# Substitutions in a minibinder against a Bacillus peptidase C39-like protein

A tryptophan on a helix marked one side of the site examined on the target, a peptidase C39-like domain-containing protein from Bacillus. All structures and effects on binding were computed, and none was measured.

Target sequence: MMPPSESYFLPATHFKQSDWFYCGPASARSVLTFHKSDSGSSFPLPTEELLASLMLTTQQGTNSLNLAWGLNAYKDNYDFADSTYGAITPGSINELVSLVKSKLSDRTNVPIVLTNTDRLERYTYAEKNYRHYIVINGYHGPDKTMQIVDPNHKKDKRGKDLGGSYEEKIDNDGKGVGQAVLSVKGENPTLIY

Starting binder (63 residues): MSKEEKAEKLQKILEEFVKDMYKDLKEVASSSDDGNPEKYQKLKKEFRQIVQYFLKIINEEIN

A model of the two together, with the target as the first chain:
């Protein structure tokens, strides 16, 4: 387990996704707000609709390699520091944490992850499991949590918004960001960083 | 017209172009019944080149 003394945070604006299959484009839009603000660029923020087209988003969602391409299309417009977004599937929660911390501590990129939401404590009262992108814009070592920007536009069974900005445990009793990411099956990479 | 206003106008034009091109990509994908994945990949590459060119031009207007 990494020492809990480290904390990192990159500002990213929350957007509520405009359609049920737009969690990728909305997450990407949030990430681009960090780059726009950090670079001081006046380049206008793209809409979710434009991003969805660039990422080839369909009713099946957004492929993570296409999501990374859509982000990287704006590299020069927002002067991304030194690196571009790539996509991999972490082999463990420890690997996920290490990769996320590296990007956040260097202020280079804001990670996006594909999750099974039934493994998020945030979604305890959700009506169903979603295969869903969320943004990781912070890490808090003392609490063993990550800061999340979640574009979900739906409510849980109690009428509370599922989306928003919140903290989620990394790994707690079978739930947390790490468990939610590692539980995703398939060939689509789960971490864009 | 400010540089920001020009860039917004140009990005809106890009958005309209991309919607049309994406529609064409979807049609090729759905009509390629194991048929011609090379055509799809070629169109995807051309699509991406046009997007990159537009974003570069808009960036030059701002800078």
């Amino acid at each position: 387990m990494m020492p809990p003394s480290e904390s990192y945070f990159l500002p990213a604006t929350h957007f509520k996704q405009s359609d049920w299959f737009y969690c990728g484009p909305a997450s990407a839009r949030s990430v681009l707000t960090f780059h726009k603000s950090d670079s001081g660029s006046s380049f206008p923020l793209p809409t979710e609709e434009l991003l969805a087209s660039l990422m080839l988003t369909t009713q099946q969602g957004t492929n993570s390699l296409n999501l990374a391409w859509g982000l990287n299309a704006y590299k020069d417009n927002y002067d991304f520091a030194d690196s571009t977004y790539g996509a991999i599937t972490p082999g463990s929660i420890n690997e996920l944490v290490s990769l996320v911390k590296s990007k956040l501590s260097d202020r280079t990129n804001v990670p996006i992850v594909l999750t099974n939401t039934d493994r998020l404590e945030r979604y305890t009262y959700a009506e169903k499991n979603y295969r869903h992108y969320i943004v990781i814009n912070g890490y808090h070592g003392p609490d063993k949590t990550m800061q999340i920007v979640d574009p979900n536009h739906k409510k849980d069974k109690r009428g509370k918004d599922l989306g928003g900005s919140y903290e989620e445990k990394i790994d707690n009793d079978g739930k947390g960001v790490g468990q939610a990411v590692l539980s995703v099956k398939g060939e689509n990479p789960t971490l864009i960083y | 017209m400010s540089k920001e206003e020009k860039a917004e106008k140009l990005q809106k034009i890009l958005e309209e172009f991309v919607k049309d091109m994406y529609k064409d990509l979807k049609e090729v994908a759905s009509s390629s019944d194991d048929g011609n994945p090379e055509k799809y990949q070629k169109l995807k590459k051309e699509f991406r080149q046009i997007v990159q060119y537009f974003l570069k031009i808009i960036n030059e207007e701002i800078n």

Binder helix 1 ran along the target from Ser42 to Thr57, while helix 2 met target Phe43, Leu54, Leu56 and the helix bearing Trp69 and Tyr74. Each trial modified the reference, meaning the best design so far. Substitutions always refer to the binder.

## The Phe43 loop and its surroundings

In trial 1, the predicted outcome of p.Ile62Leu was a gain in binding. At the end of binder helix 2, isoleucine had packed against target Phe43, and leucine reached Ser42 as well. Moving the branch point outward may have fitted this loop better. The substitution was carried forward.

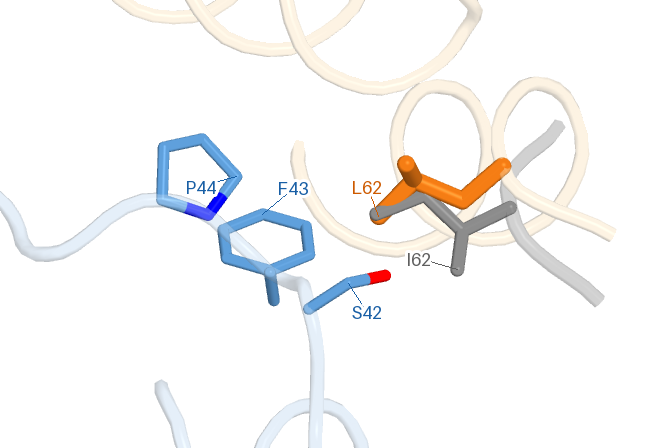
The p.Ile62Leu substitution, with the old side chain in gray, the new one in orange and target Ser42, Phe43 and Pro44 in blue. Here and below, any dashes link polar atoms that lie close in one sampled model; the text follows the consensus of the predictions, so the two can differ.

In trial 2, p.Glu8Asn greatly weakened predicted binding. The helix 1 glutamate had rested on target Pro44, which the shorter asparagine only grazed. Binder Gln11 also lost its contact with target Pro46 and its hydrogen bond to Tyr74, suggesting that the disturbance spread along the helix.

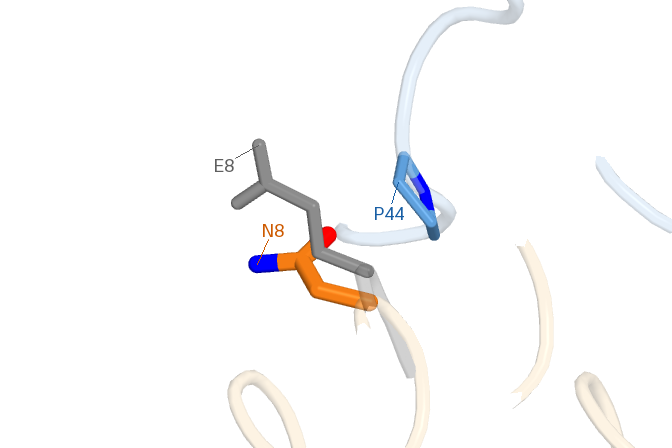
The p.Glu8Asn substitution beside target Pro44.

With p.Glu4Leu/p.Leu55Thr/p.Leu62His in trial 3, modelled binding became much worse. Binder Glu4 had touched target Ser42, binder Leu55 had lain against target Phe43, Ala73 and Tyr74, and binder Leu62 had met target Ser42 and Phe43. The variant could not be placed reliably, so its contacts were unknown. More polar replacements for the leucines may have suited this aromatic surface poorly.

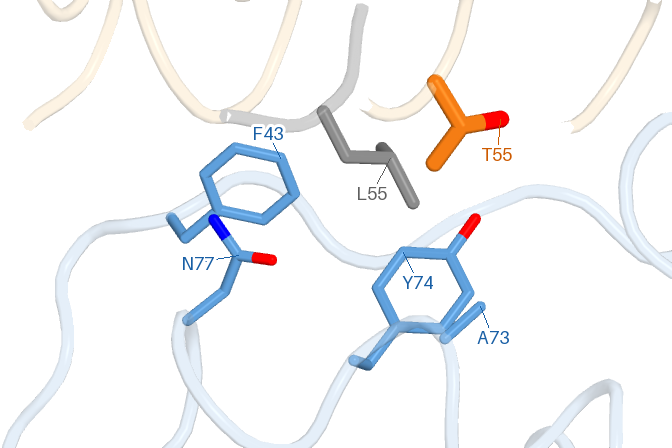
The p.Leu55Thr substitution with target Phe43, Ala73, Tyr74 and Asn77.

In the p.Leu10Met/p.Asn59Gln variant of trial 4, predicted binding was stronger than in the reference. Binder position 10 made no lasting target contact with either side chain. In the reference, binder Asn59 had only packed against target Phe43, whereas the longer glutamine also hydrogen-bonded to target Asn77. Binder Leu14 gained target Leu50, while binder Tyr22 left target Ser53. The hydrogen bond was a plausible contributor, though neither substitution was tested alone. Both were retained.

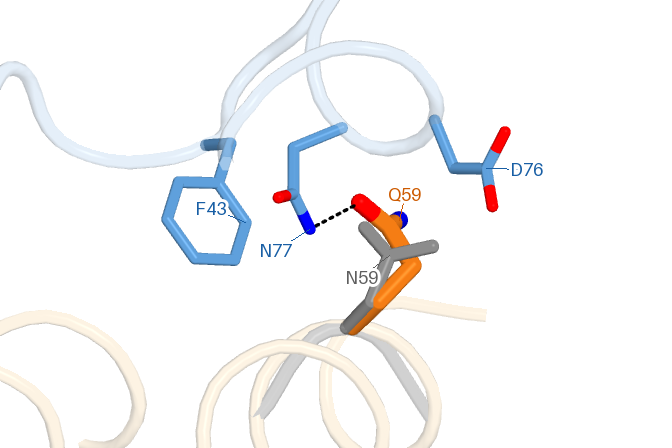
The p.Asn59Gln substitution with target Phe43, Asp76 and Asn77.

In trial 5, the computed outcome of p.Ala7Val/p.Leu14Val for target engagement was a large loss. Binder position 7 stayed on target Pro44, but the shortened position 14 no longer reached target Leu50, which binder Val18 now touched. Binder Glu8 left target Pro44, and binder Gln11 lost target Pro46 and its hydrogen bond to the Pro44 backbone. The β-branched valines may have shifted helix 1.

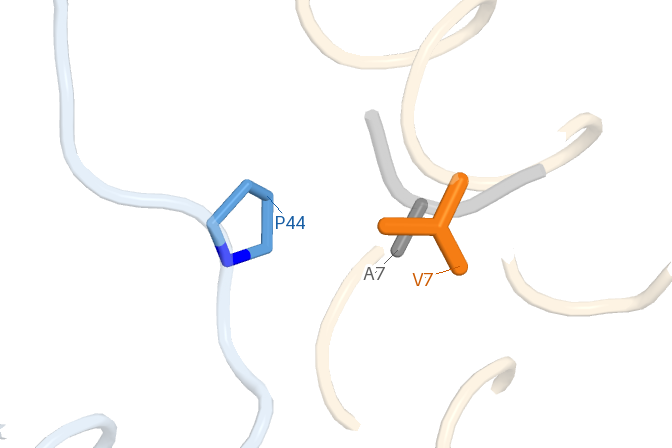
The p.Ala7Val substitution beside target Pro44.

## The central surface between Pro46 and Trp69

In trial 6, p.Gln11Trp/p.Leu25Tyr/p.Lys44Tyr was predicted to make the design bind far worse. Binder Gln11 had hydrogen-bonded to target Tyr74 and the Pro44 backbone; tryptophan gave up these bonds while adding contact with target Phe43. Both new tyrosines kept their predecessors' contact with target Leu56, and binder Tyr44 bonded to target Asn66. Binder Ala7, Glu8 and Leu14 lost their packing, perhaps because the bulky indole displaced helix 1.

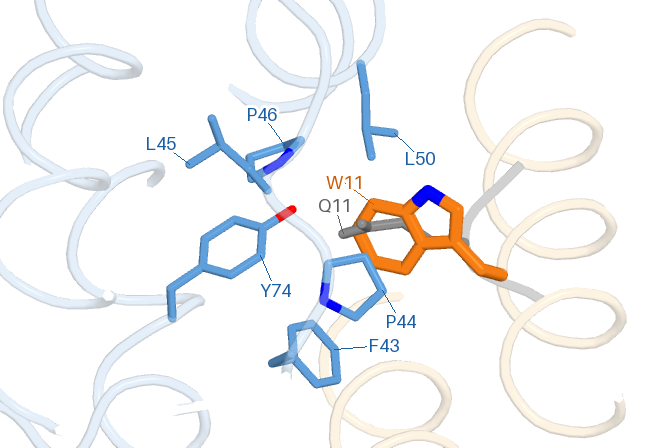
The p.Gln11Trp substitution among target Phe43, Pro44, Pro46, Leu50 and Tyr74.

The expected outcome of p.Glu4Ala/p.Phe47Trp/p.Arg48Tyr in trial 7 was a loss of binding. Binder position 4 gave up a marginal contact with target Ser42. On helix 2, the larger ring at position 47 kept target Leu54 and added Leu56. Tyrosine at binder position 48 stayed against target Trp69 but lacked the arginine's hydrogen bond to target Asn66, which binder Lys44 took up. Binder Gln52 also left Trp69. These mixed changes singled out no cause.

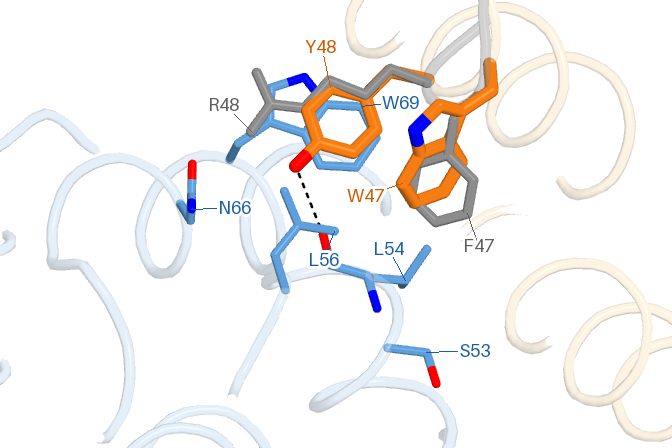
The p.Phe47Trp/p.Arg48Tyr substitutions with target Leu54, Leu56, Asn66 and Trp69.

In trial 8, p.Ala7Leu/p.Phe47Arg/p.Gln59Met sharply weakened modelled binding. Arginine at binder position 47 abandoned the phenylalanine's nonpolar contact with target Leu54. Methionine touched target Phe43 and Asn77 without the glutamine's hydrogen bond. Binder position 7 remained on target Pro44, but binder Glu8 lost its packing there and Gln11 its bond to that backbone. Any of these changes could have contributed.

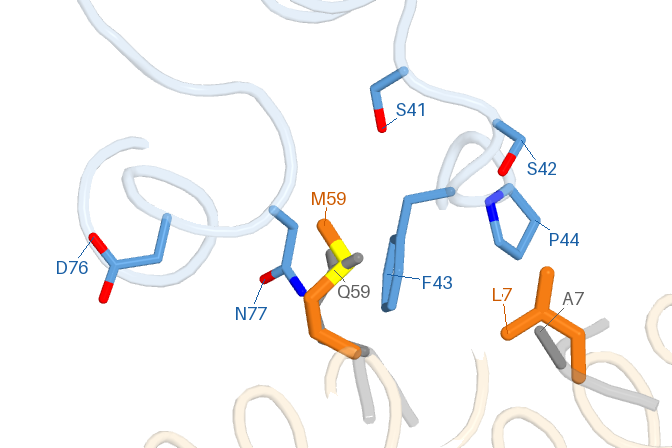
The p.Ala7Leu/p.Gln59Met substitutions with target Ser42, Phe43, Pro44 and Asn77.

With p.Leu55Asp alone in trial 9, predicted binding became much worse. The helix 2 leucine had packed among target Phe43, Ala73 and Tyr74, its backbone bonded to Asn77. Aspartate lost Ala73 and Asn77 and hydrogen-bonded to Tyr74, while binder Gln11 lost its own bond to that tyrosine. Placing a charge in this largely nonpolar patch probably cost more than the new bond returned.

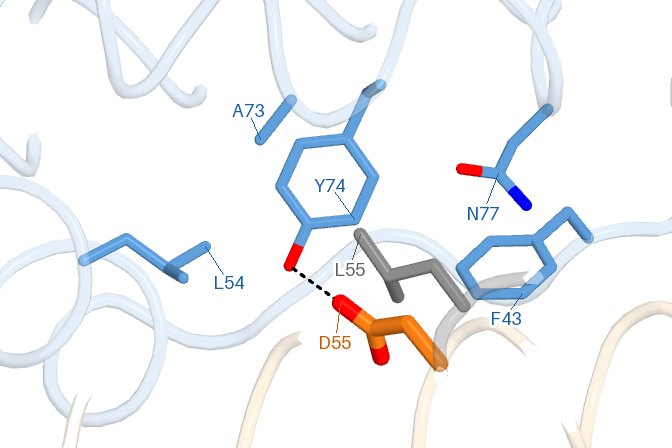
The p.Leu55Asp substitution among target Phe43, Leu54, Ala73, Tyr74 and Asn77.

In the p.Gln11Phe/p.Val51Trp variant of trial 10, computed binding was far weaker than in the reference. Phenylalanine lay against target Phe43, Pro44, Pro46 and Leu50 but could not supply the glutamine's hydrogen bonds. Binder Val51 had bridged target Leu54 and Trp69, whereas tryptophan met Leu50 and Leu54. Lost polar bonds, excess bulk or both may have been responsible.

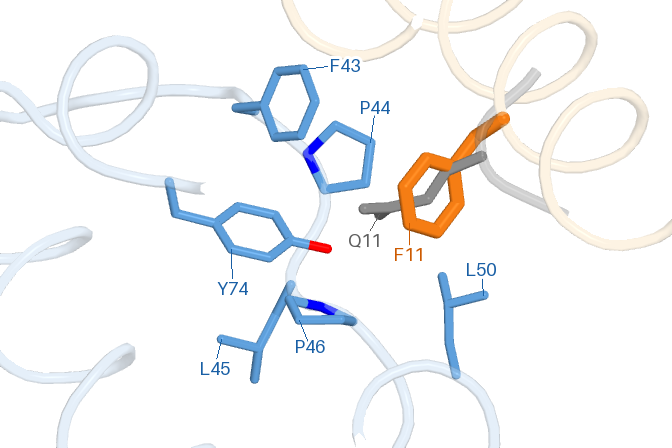
The p.Gln11Phe substitution among target Phe43, Pro44, Pro46, Leu50 and Tyr74.

## The binder's outer face and the polar contacts

In trial 11, the predicted outcome of p.Tyr53Glu for target engagement was essentially no change. Neither side chain at this helix 2 position made steady contact with the target, which probably explained the tolerance. The reference was kept.

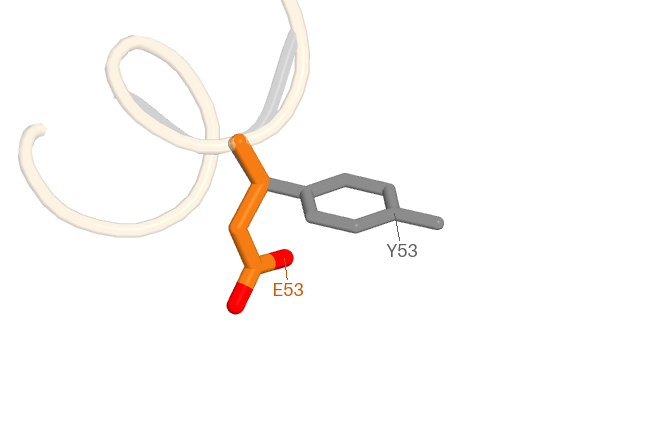
The p.Tyr53Glu substitution, with no target residue near enough to be drawn.

In trial 12, p.Glu4Pro/p.Glu15Gln was expected to make the design bind no differently. Proline, near the start of helix 1, gave up only a glancing contact with target Ser42. Glutamine preserved the glutamate's bond to target Thr47 and its packing against Leu50. It also bonded to target Glu49, but the pair brought no net benefit and was not adopted.

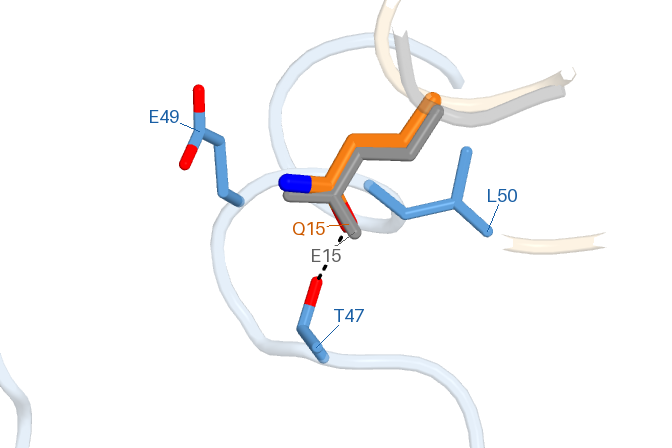
The p.Glu15Gln substitution with target Thr47, Glu49 and Leu50.

The modelled outcome of p.Glu4Gln/p.Gln11Glu/p.Arg48Gln in trial 13 was a large loss of binding. Binder position 11 retained only target Leu50, plausibly because a carboxylate, unlike an amide, cannot donate a hydrogen bond to the target's Pro44 carbonyl. Binder position 48 kept target Trp69 but lost its bond to Asn66. New bonds from binder Gln4 to the target's Ser42 backbone and from binder Lys44 to target Asn66 did not compensate.

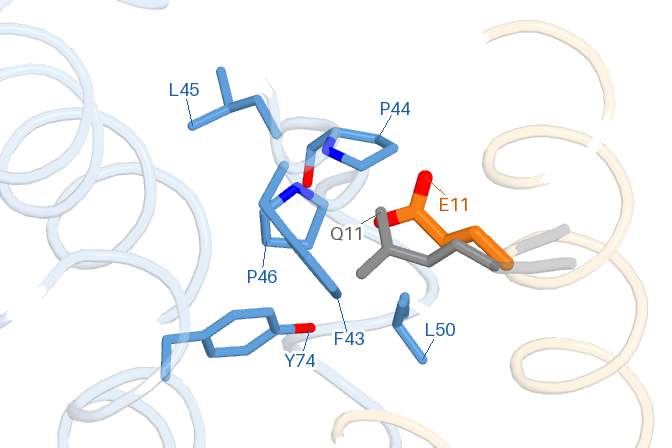
The p.Gln11Glu substitution among target Phe43, Pro44, Pro46, Leu50 and Tyr74.

## Helix 1 along the target from Pro44 to Thr57

In trial 14, p.Gln11His/p.Glu15Ala/p.Tyr22His had no appreciable effect on predicted binding. Binder His11 lost the bond to the target's Pro44 backbone but kept that to Tyr74, adding packing against Phe43 and Tyr74. Binder Ala15 stayed on target Leu50 without bonding to Thr47. Binder His22 kept target Leu56, gained Ser53 and lost the bond to the Thr57 backbone. Gains and losses may have cancelled, and the reference stood.

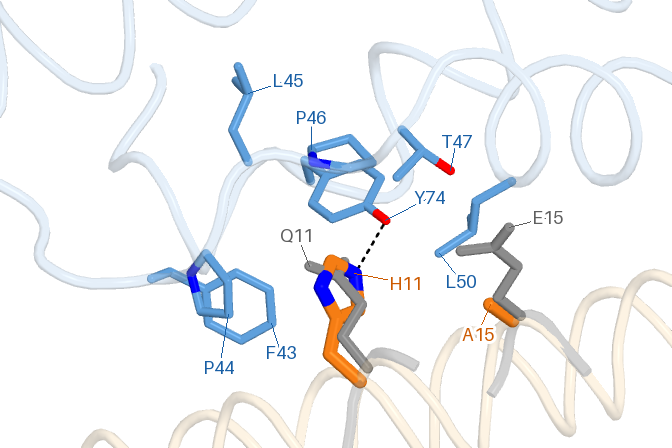
The p.Gln11His/p.Glu15Ala substitutions with target Phe43, Pro44, Thr47, Leu50 and Tyr74.

With p.Glu15His/p.Tyr22Phe in trial 15, computed binding stayed about where it was. Histidine traded the bond to target Thr47 for one to the Glu49 backbone. Phenylalanine, lacking the tyrosine hydroxyl, lost the bond to the target's Thr57 backbone but rested against Leu56 and Thr57. Neither original bond appeared indispensable, and the reference was unchanged.

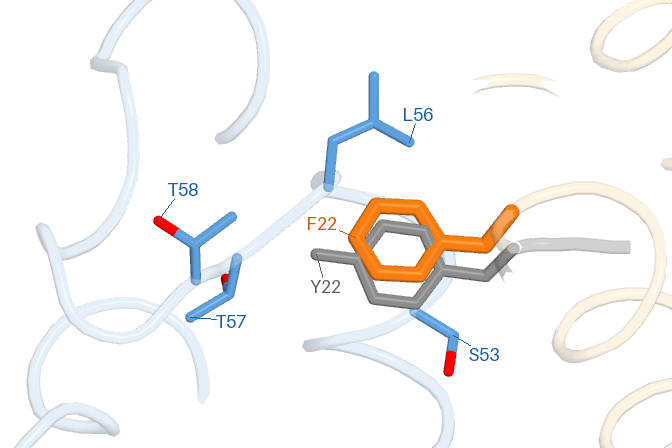
The p.Tyr22Phe substitution with target Ser53, Leu56, Thr57 and Thr58.

In the p.Val18Ala/p.Asp20Lys/p.Tyr22His variant of trial 16, predicted binding was stronger than in the reference. Binder Val18 had pressed on target Ser53, whereas alanine only brushed Leu50, Ser53 and Leu54. Binder His22 preserved the tyrosine's contact with target Leu56 and its bond to the Thr57 backbone, adding packing against Ser53 and Thr57. Binder position 20 remained out of contact. The smaller side chains may have let helix 1 settle more closely, although an effect of the charge reversal could not be excluded. All three were carried forward.

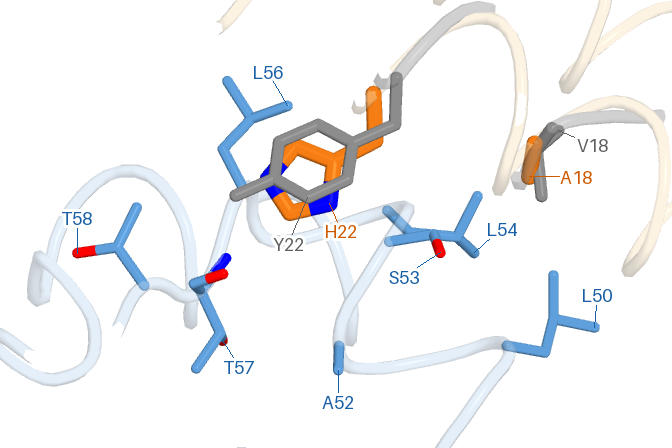
The p.Val18Ala/p.Tyr22His substitutions with target Leu50, Ser53, Leu54, Leu56 and Thr57.

In trial 17, the expected outcome of p.Gln11His/p.Ala29Lys for target engagement was no real change. Histidine again kept the bond to target Tyr74 and exchanged that to the Pro44 backbone for broader packing, suggesting that a compact polar ring could stand in for glutamine. Binder position 29 had no stable contact before or after. Neither substitution was retained.

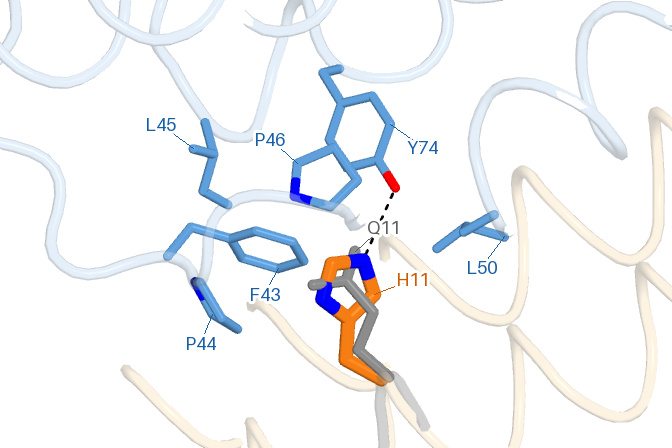
The p.Gln11His substitution among target Phe43, Pro44, Pro46, Leu50 and Tyr74.

In trial 18, p.Leu14Val/p.Glu15Pro/p.Phe47Ile was predicted to make the design bind far worse. Binder Leu14 and Glu15 had covered target Leu50, the glutamate also bonding to Thr47, and binder Phe47 had spanned target Ser53, Leu54 and Leu56. No dependable model of the complex emerged, so new contacts could not explain the result. Proline may have disrupted the middle of helix 1, and the other replacements may have reduced packing.

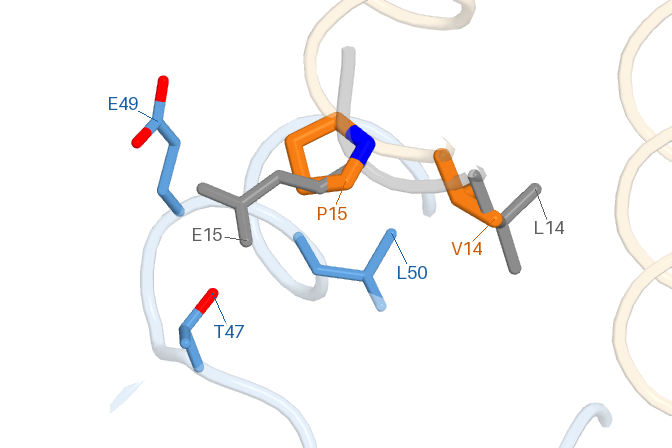
The p.Leu14Val/p.Glu15Pro substitutions with target Thr47, Glu49 and Leu50.

## The whole interface

The best design came from trial 16 and carried p.Leu10Met/p.Val18Ala/p.Asp20Lys/p.Tyr22His/p.Asn59Gln/p.Ile62Leu. Its interface was modelled with confidence, and it was predicted to bind far better than the starting design.

Final binder: MSKEEKAEKMQKILEEFAKKMHKDLKEVASSSDDGNPEKYQKLKKEFRQIVQYFLKIIQEELN

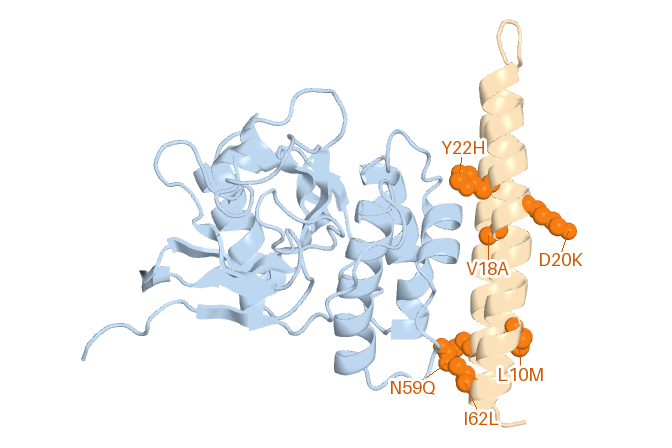
The final complex, with the target in pale blue, the binder in pale orange and side chains differing from the start as orange spheres.

On binder helix 1, the predictions favored glutamine or histidine at position 11, hydrogen-bonded to target Tyr74. It was flanked by binder Ala7 and Glu8 against target Pro44 and by binder Leu14 against target Leu50. Binder Ala18 and His22, near target Ser53, were favored as a set with Lys20. Binder position 15 accepted glutamine, alanine or histidine in the combinations tried.

On helix 2, the predictions favored nonpolar side chains at the centre: binder Phe47 over target Leu54 and Leu56, binder Val51 between target Leu54 and Trp69, and binder Leu55 among target Phe43, Ala73 and Tyr74. Binder Ile58 and Leu62 completed the cover of target Phe43. Long polar side chains supplied hydrogen bonds, from binder Arg48 to target Asn66 and from binder Gln59 to target Asn77.

The clearest changes to avoid, each tested alone, were aspartate at binder position 55 and asparagine at position 8. Predictions for combined substitutions also argued against tryptophan, phenylalanine or glutamate at position 11, valine at position 14, proline in the middle of helix 1, and the replacements tried at positions 47, 48 and 51. Every large predicted loss with an interpretable structure had broken a hydrogen bond of binder Gln11, even when the substitution lay elsewhere.